The target is the minor tail protein.

Target sequence: MSIANYLENKVLDKVFRNTDFTVSGAWVRLHTGDPGEDGTANGATETTRKSATFGSAASSGSISTTADMTWTSYPAAETITHISLWDASTAGNALWKGALTASRTLAIGNTFTISSGSLTITLD

Starting binder sequence: SEEEIYKFLLDLAKKNPALLRIAFSRIRSFLESLKGDKNNPAWQIIAFAAIRLFRLLVRARRELKGGGGDEKDEEKEEEEEEKSS

Modelled complex:
């Protein structure tokens, strides 16, 4: 996973300009290719974002999701290759982005699940 | 990109070394305030972004000092001063 421009700039502003910010939650959006630095490229036909929750940071230097994220009745035949992580369920700002370990080819009506623990942010 | 940010941080530190100490202090305070913050329910993903920045700052400090870690000696002296007061 890589940090998106918005979060990178917010952290820099906090550190060097002491400008506070908050992130009210995290939501995952699906992509058919690299989302880009702002998370806006290659969005999947399915635009619904799913809420993500994360456990405490582990001594191994990673955090993982603690619940399943499921999209049902998939609206198109396409391959999901990447995801982006957002601060809102609609609109908002991309925070992180990355490729799936394995892409998933979906057909209309399919169900796609990102299982608990399978989405991980690491310190390298 | 992370390398572009590193070059920016290194150049900033060369021009104003005091900024490194301010940045380290702010990152430490920021990370402490994030833990369990109810106003930031996704605080973990913010914390990891801040930790990545912290690592870049450590790398920049090391490069400026030629790979030496003189900050630990400075922290040790500060602790000694507190004990003596």
């Amino acid at each position: 996973m890589s940090i998106a421009n918005y979060l990178e700039n917010k952290v820099l502003d906090k550190v060097f300009r002491n400008t506070d910010f908050t992130v009210s939650g995290a939501w995952v959006r699906l992509h058919t290719g690299d989302p880009g630095e702002d998370g806006t490229a290659n969005g999947a036909t399915e635009t619904t974002r799913k809420s993500a929750t994360f456990g405490s940071a582990a001594s191994s230097g990673s955090i993982s999701t603690t619940a399943d994220m499921t999209w049902t009745s998939y609206p198109a035949a396409e391959t999901i290759t990447h995801i982006s992580l957002w601060d809102a369920s609609t609109a908002g700002n991309a925070l992180w982005k990355g490729a799936l370990t394995a892409s998933r080819t979906l057909a209309i009506g399919n169900t796609f699940t990102i299982s608990s623990g399978s989405l991980t942010i690491t310190l390298d | 990109s992370e390398e572009e940010i590193y070059k920016f941080l290194l150049d900033l530190a060369k021009k104003n070394p005091a900024l490194l100490r301010i940045a380290f202090s702010r990152i430490r305070s920021f990370l402490e305030s994030l833990k369990g913050d109810k106003n930031n329910p996704a605080w973990q993903i913010i914390a990891f972004a801040a930790i990545r920045l912290f690592r870049l700052l450590v790398r920049a400090r090391r490069e400026l000092k030629g790979g030496g870690g003189d900050e630990k000696d400075e922290e040790k002296e500060e602790e000694e001063e507190e004990k003596s007061s």

All structures and binding effects here come from computation, and none has been measured.

The first mutant changes the binder's third helix with Q44->F and I45->K, which sharply lowers predicted binding. Q44 hydrogen-bonds to the backbone of target F54, while I45 sits among the target's hydrophobic F54, L85, L95 and I121. The mutant has no reliable bound structure. Phenylalanine cannot make that side-chain hydrogen bond and lysine brings charge into a greasy patch, so either could be responsible. The starting design remains the current lead.

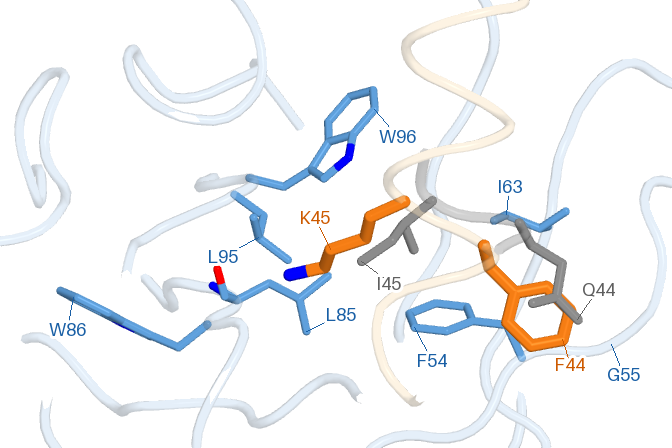
Q44->F and I45->K overlaid on the earlier pose near target F54, L85 and L95, with old side chains gray, new ones orange and target residues blue. Each close-up shows one of several predicted models, with close polar atoms joined by dashes; a bond that most other predictions lack is treated as absent in the text.

The variant with N40->Y and I51->M is predicted to bind more strongly than the current lead. In a binder loop, N40 hydrogen-bonded to the backbone of target V23. Tyrosine bonds to the backbone of F21 instead and also rests against F21 and T22, while M51 keeps isoleucine's contact with target L123. The added ring surface is a plausible source of the gain, though the two changes are not separated. Both carry forward.

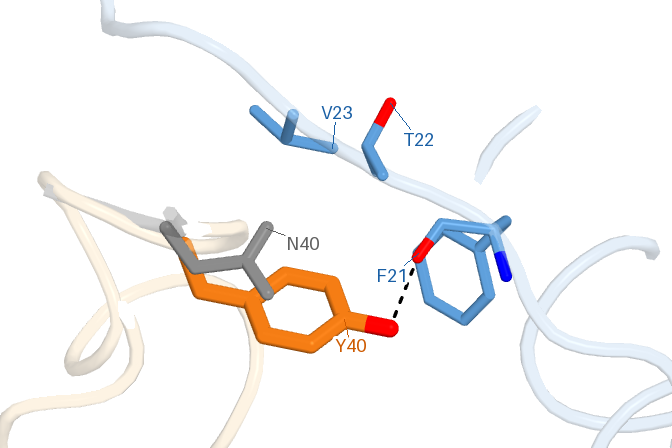
N40->Y beside target F21, T22 and V23.

Predicted binding with F30->V and A42->F worsens greatly, and the current lead stays. F30, in the binder's second helix, lies against target K14 and F21, and A42, in the loop, just grazes target G25 and A26. No trustworthy pose emerges for the mutant. Valine may be too short to replace the ring, and phenylalanine may be too bulky so near the target's backbone.

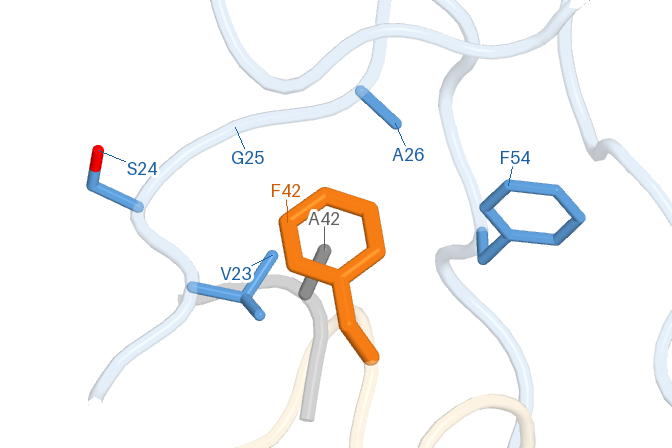
A42->F by the target loop from V23 to A26.

With A23->K and I46->E introduced, computed affinity falls steeply. Binder A23 touches target F16, and I46 nestles against target L7, F21 and V23. The mutant cannot be placed with confidence, but both substitutions put charge against nonpolar surface, where shedding water is likely to be costly. Neither is kept.

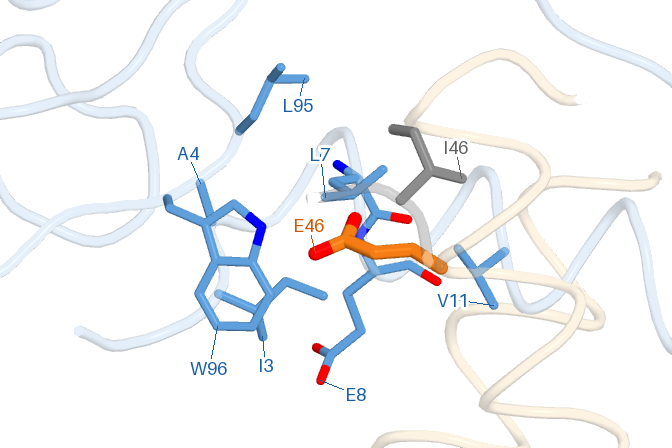
I46->E overlaid on the earlier pose, near target L7, V11 and L95.

Next come L57->M and E82->F, and the prediction is enhanced binding. In the third helix, L57 only brushed target F16, and methionine brushes V15 instead. Position 82, in the fourth helix, has no lasting target contact either way. Elsewhere, binder S1, F8 and A42 pick up contacts with target E8, F16 and V23, respectively. The substituted residues' own contacts do little to explain the gain. This mutant becomes the current lead.

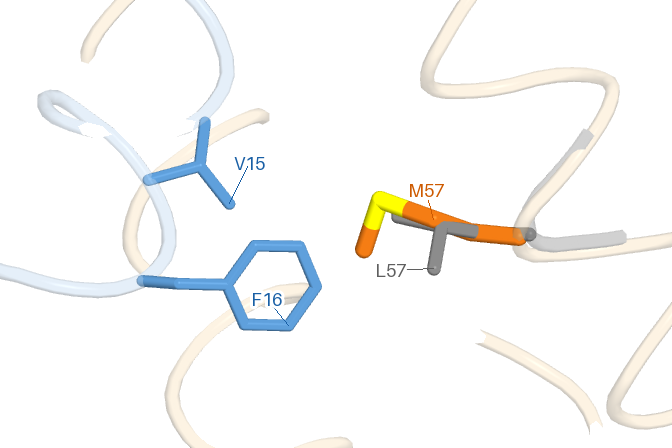
L57->M next to target V15 and F16.

Here L19->V and F30->L lower predicted binding by a wide margin, so both are dropped. Valine at binder position 19 still meets target F16, as leucine did. L30, however, loses the ring's contact with target F21 and only skims K14, and binder I45 loses its backbone hydrogen bond to target W96. Having seen valine and leucine at position 30 in poor mutants, we can suspect that the aromatic ring matters.

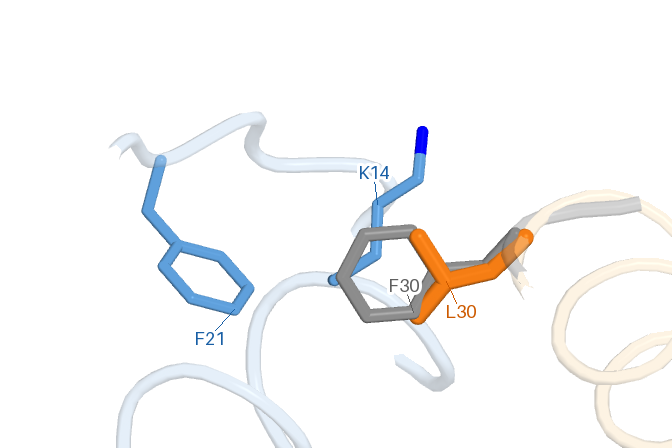
F30->L with target K14 and F21.

The F48->M and R52->Q variant is a far weaker predicted binder than the current lead and is set aside. Binder F48 fills a pocket lined by target residues including I63, W96, I121 and L123. One helical turn along, R52 lies against target I3, W96 and L123 and hydrogen-bonds to the backbones of M1 and T122. With both central residues changed and no dependable pose, this mutant alone cannot say which matters more.

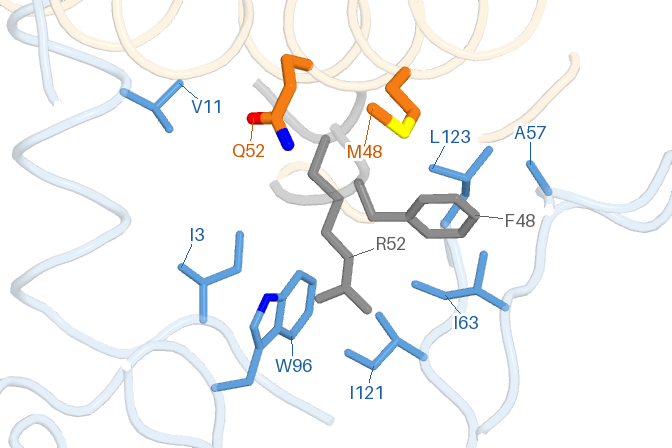
F48->M and R52->Q overlaid on the earlier pose, among target I3, I63, W96, I121 and L123.

Modelled binding with S1->E and F48->H worsens severely, leaving the current lead in place. Binder S1 uses its backbone to hydrogen-bond with target E8, so glutamate there could bring like charges together. Histidine keeps a ring at position 48, but a polar one, probably a poor match for the hydrophobic pocket. The mutant yields no credible pose for checking either idea.

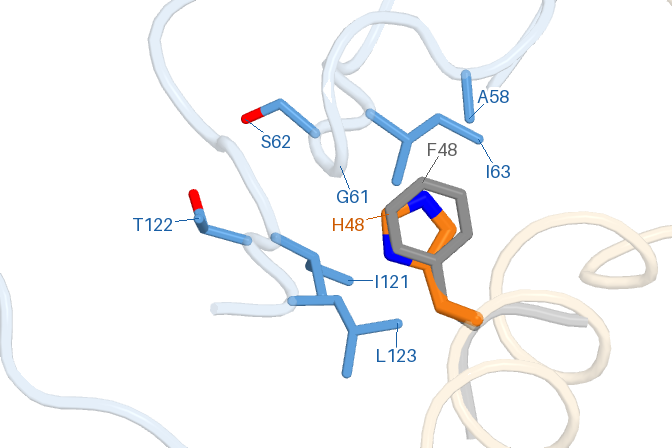
F48->H near target I63, I121 and L123.

With L9->F and K38->Y introduced, predicted affinity falls, and neither is retained. In the binder's first helix, F9 keeps leucine's contact with target F16 and adds L12. Loop position 38 makes no steady contact as lysine or tyrosine. Binder R26 loses touch with target N18, but the contacts offer no clear explanation. Touching more of the target does not guarantee a better prediction.

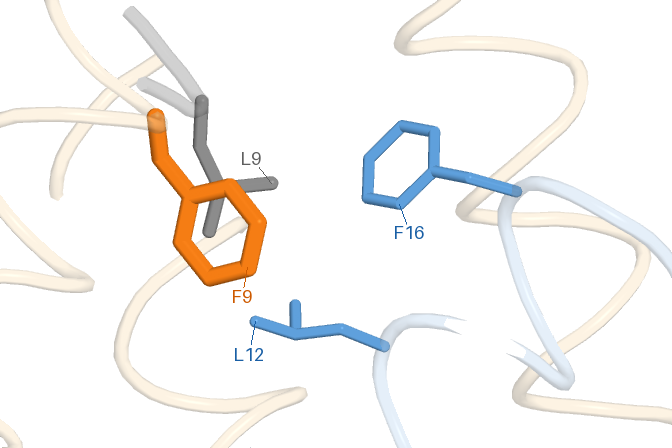
L9->F against target L12 and F16.

For K38->D and F48->L, the computed verdict is little change in binding. Binder position 38 still stays clear of the target. Leucine gives up the ring's contacts with target A57, S62 and T122 but holds on to the hydrophobic I63, W96, I121 and L123, and binder R52 gains a salt bridge with target E8. The pocket apparently does not require an aromatic residue. With no gain, the current lead stands.

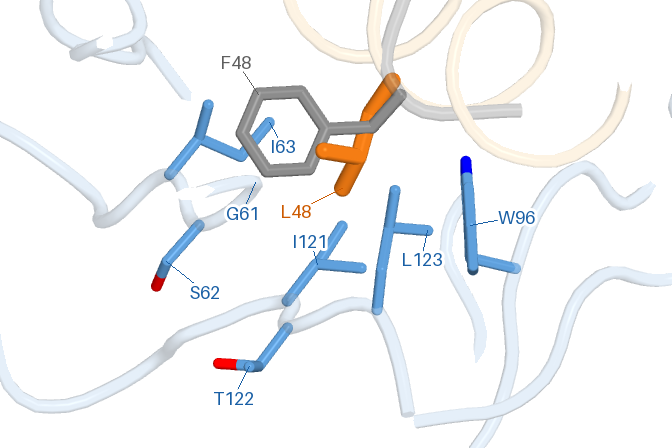
F48->L among target I63, W96, I121 and L123.

Here A23->L and F30->M cut predicted binding drastically, and the mutant is discarded. It has no reliable pose. Leucine may crowd target F16 where the binder's small alanine fits, and flexible methionine may not reproduce the flat face that F30 offers target K14 and F21. Both are hydrophobic, which suggests that shape also matters on this helix.

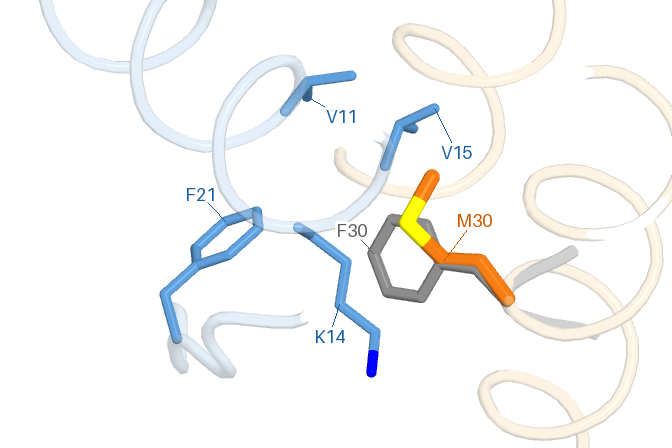
F30->M near target K14, V15 and F21.

The I46->V and A60->V variant is about level with the current lead in predicted binding and does not replace it. Binder V46 no longer reaches target L7 but still meets F21 and V23, and position 60 has no steady contact before or after. A slightly smaller hydrophobic residue seems acceptable at 46, in contrast to the earlier mutant that carried glutamate there.

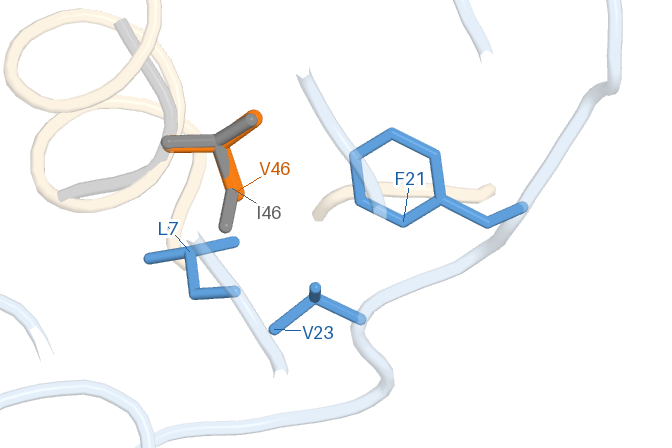
I46->V with target L7, F21 and V23.

Expected binding with I5->A and R52->Q worsens, so the current lead is unchanged. Binder I5 lay against target E8 and L12, which alanine scarcely reaches. Q52 still touches target I3 and L123, but loses W96 and arginine's hydrogen bonds to the M1 and T122 backbones. Both substitutions shorten a side chain at the interface, and both may contribute.

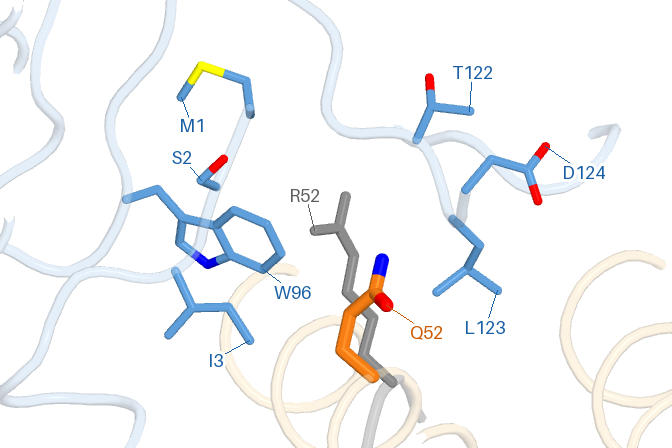
R52->Q near target M1, I3, W96, T122 and L123.

With F48->Y and R52->K introduced, modelled affinity drops a long way, and both are rejected. Binder Y48 hydrogen-bonds to the backbone of target S62, but no longer contacts W96 or I121. K52 keeps the positive charge, yet loses arginine's hydrogen bonds and makes only glancing contact with target I3 and L123. The hydroxyl may draw the ring out of its pocket, and charge alone may not substitute for arginine's broad, hydrogen-bonding tip.

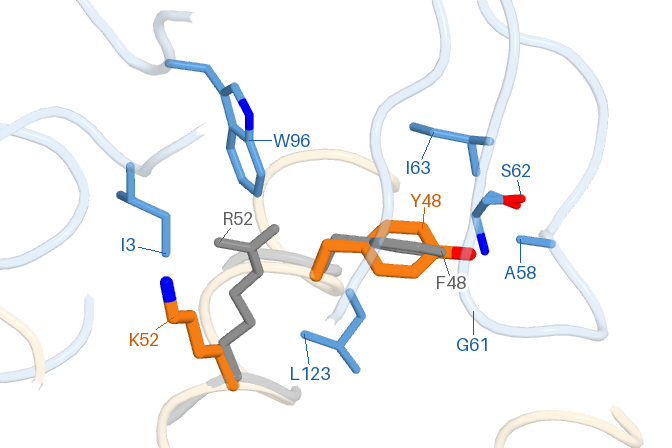
F48->Y and R52->K with target I3, S62, I63, W96 and L123.

Pairing F48->M with L56->I gives a prediction of improved binding. Binder M48 keeps nearly all of phenylalanine's contacts, including target I63, W96, I121 and L123, perhaps because its flexible chain adapts to the pocket. Position 56 has no steady target contact with either residue, and binder N39 gains a backbone-to-backbone hydrogen bond with target V23. The credit cannot be divided, but the earlier collapse of F48->M with R52->Q now points toward the lost arginine. Both substitutions enter the current lead.

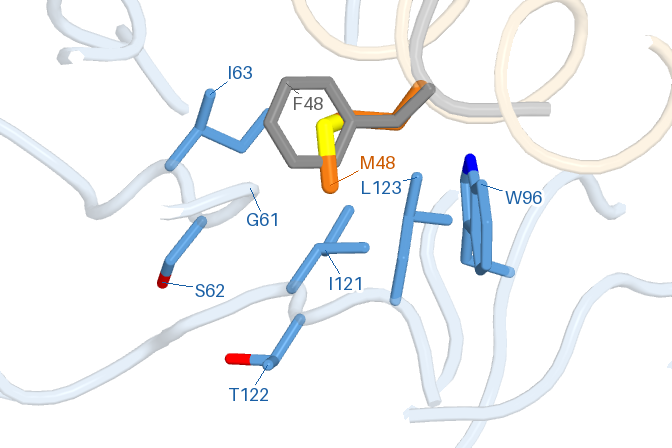
F48->M among target I63, W96, I121 and L123.

Here I5->A and R52->Q, applied to the new current lead, lower predicted binding dramatically and leave no convincing pose. In this background, binder R52 forms a salt bridge with target E8, while I5 rests on E8 and L12. Neutral glutamine cannot form that bridge, and alanine removes the neighboring packing, which may be why the pair costs more this time. Neither carries forward.

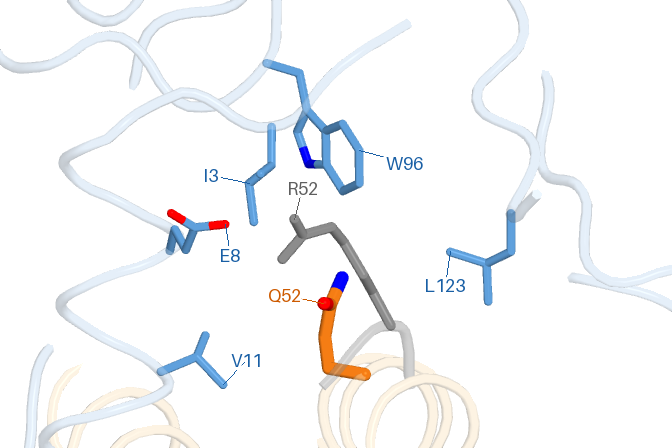
R52->Q overlaid on the earlier pose, near target I3, E8 and L123.

The E2->P and F30->L variant is predicted to bind much more weakly than the current lead, which stays. Binder E2 sits near the like charge of target D124. Proline removes that apparent repulsion and makes no steady contact. L30 once again loses target F21 and barely reaches K14. The same loss alongside two different partner substitutions strengthens the case for phenylalanine at 30.

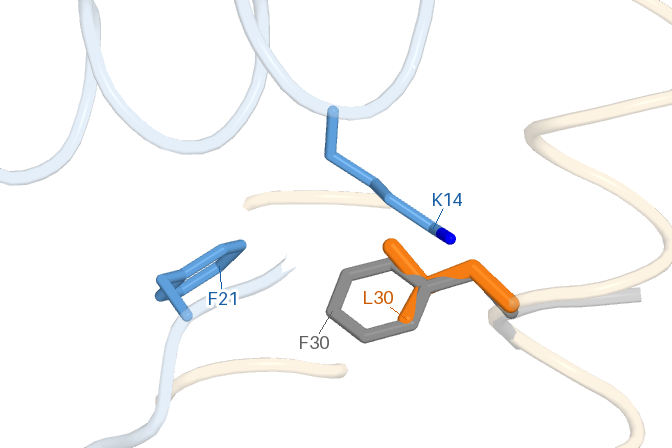
F30->L beside target K14 and F21.

Computed binding with I27->V and A42->G worsens, and this mutant is not kept. Binder V27 still touches target V15, but G42 loses alanine's contact with G25. Nearby, binder N39 loses its contact with target T22 and its hydrogen bond to V23. Glycine may loosen the binder's loop, although the shorter side chain at 27 could contribute too.

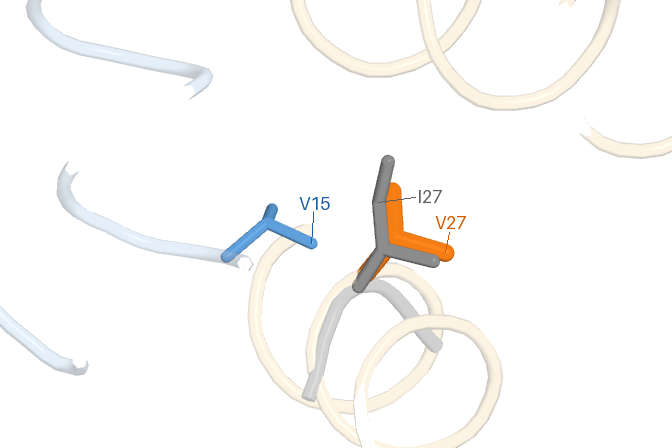
I27->V against target V15.

The best design overall is the one reached with F48->M and L56->I, which also carries N40->Y, I51->M, L57->M and E82->F. It is predicted to bind far better than the starting design, with a confidently modelled interface.

Final binder sequence: SEEEIYKFLLDLAKKNPALLRIAFSRIRSFLESLKGDKNYPAWQIIAMAAMRLFRIMVRARRELKGGGGDEKDEEKEEEEEFKSS

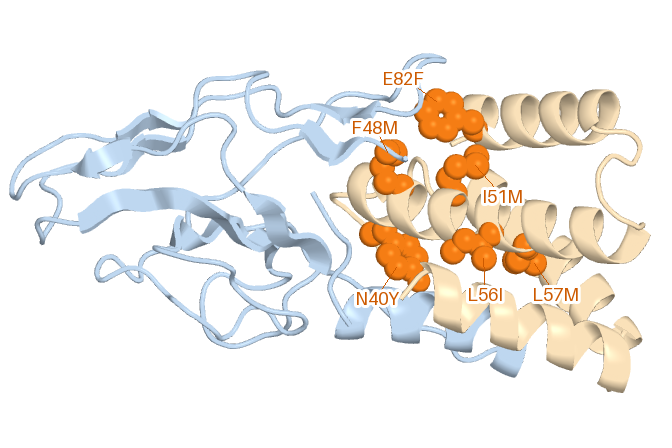
The whole final complex, with the target pale blue, the binder pale orange and side chains that differ from the start as orange spheres.

The predictions favor a mostly hydrophobic interface centered on the binder's third helix. Position 48 suits a nonpolar side chain in the pocket formed by target I63, W96, I121 and L123. Methionine is in the best design, and phenylalanine and leucine also serve, whereas mutants with the more polar histidine or tyrosine fare badly. Isoleucine at 45 and isoleucine or valine at 46 cover neighboring hydrophobic patches. Arginine is favored at 52, where it can both pack and pair with target E8, and every mutant replacing it loses predicted affinity.

On the binder's first two helices, the predictions favor keeping I5 against target E8 and L12, a nonpolar cluster including the small A23 around target F16, and above all F30 against target K14 and F21. In and just after the binder's loop, they favor Y40 on target F21 and T22, alanine at 42, and Q44 hydrogen-bonding to the backbone of target F54.

The things to avoid appear to be charge at binder positions 23, 45 and 46, non-aromatic replacements at 30, and either bulk or glycine at 42. Since every mutant changes two residues, these preferences are inferences, firmest at 30, 48 and 52, where the pattern recurs with different partners.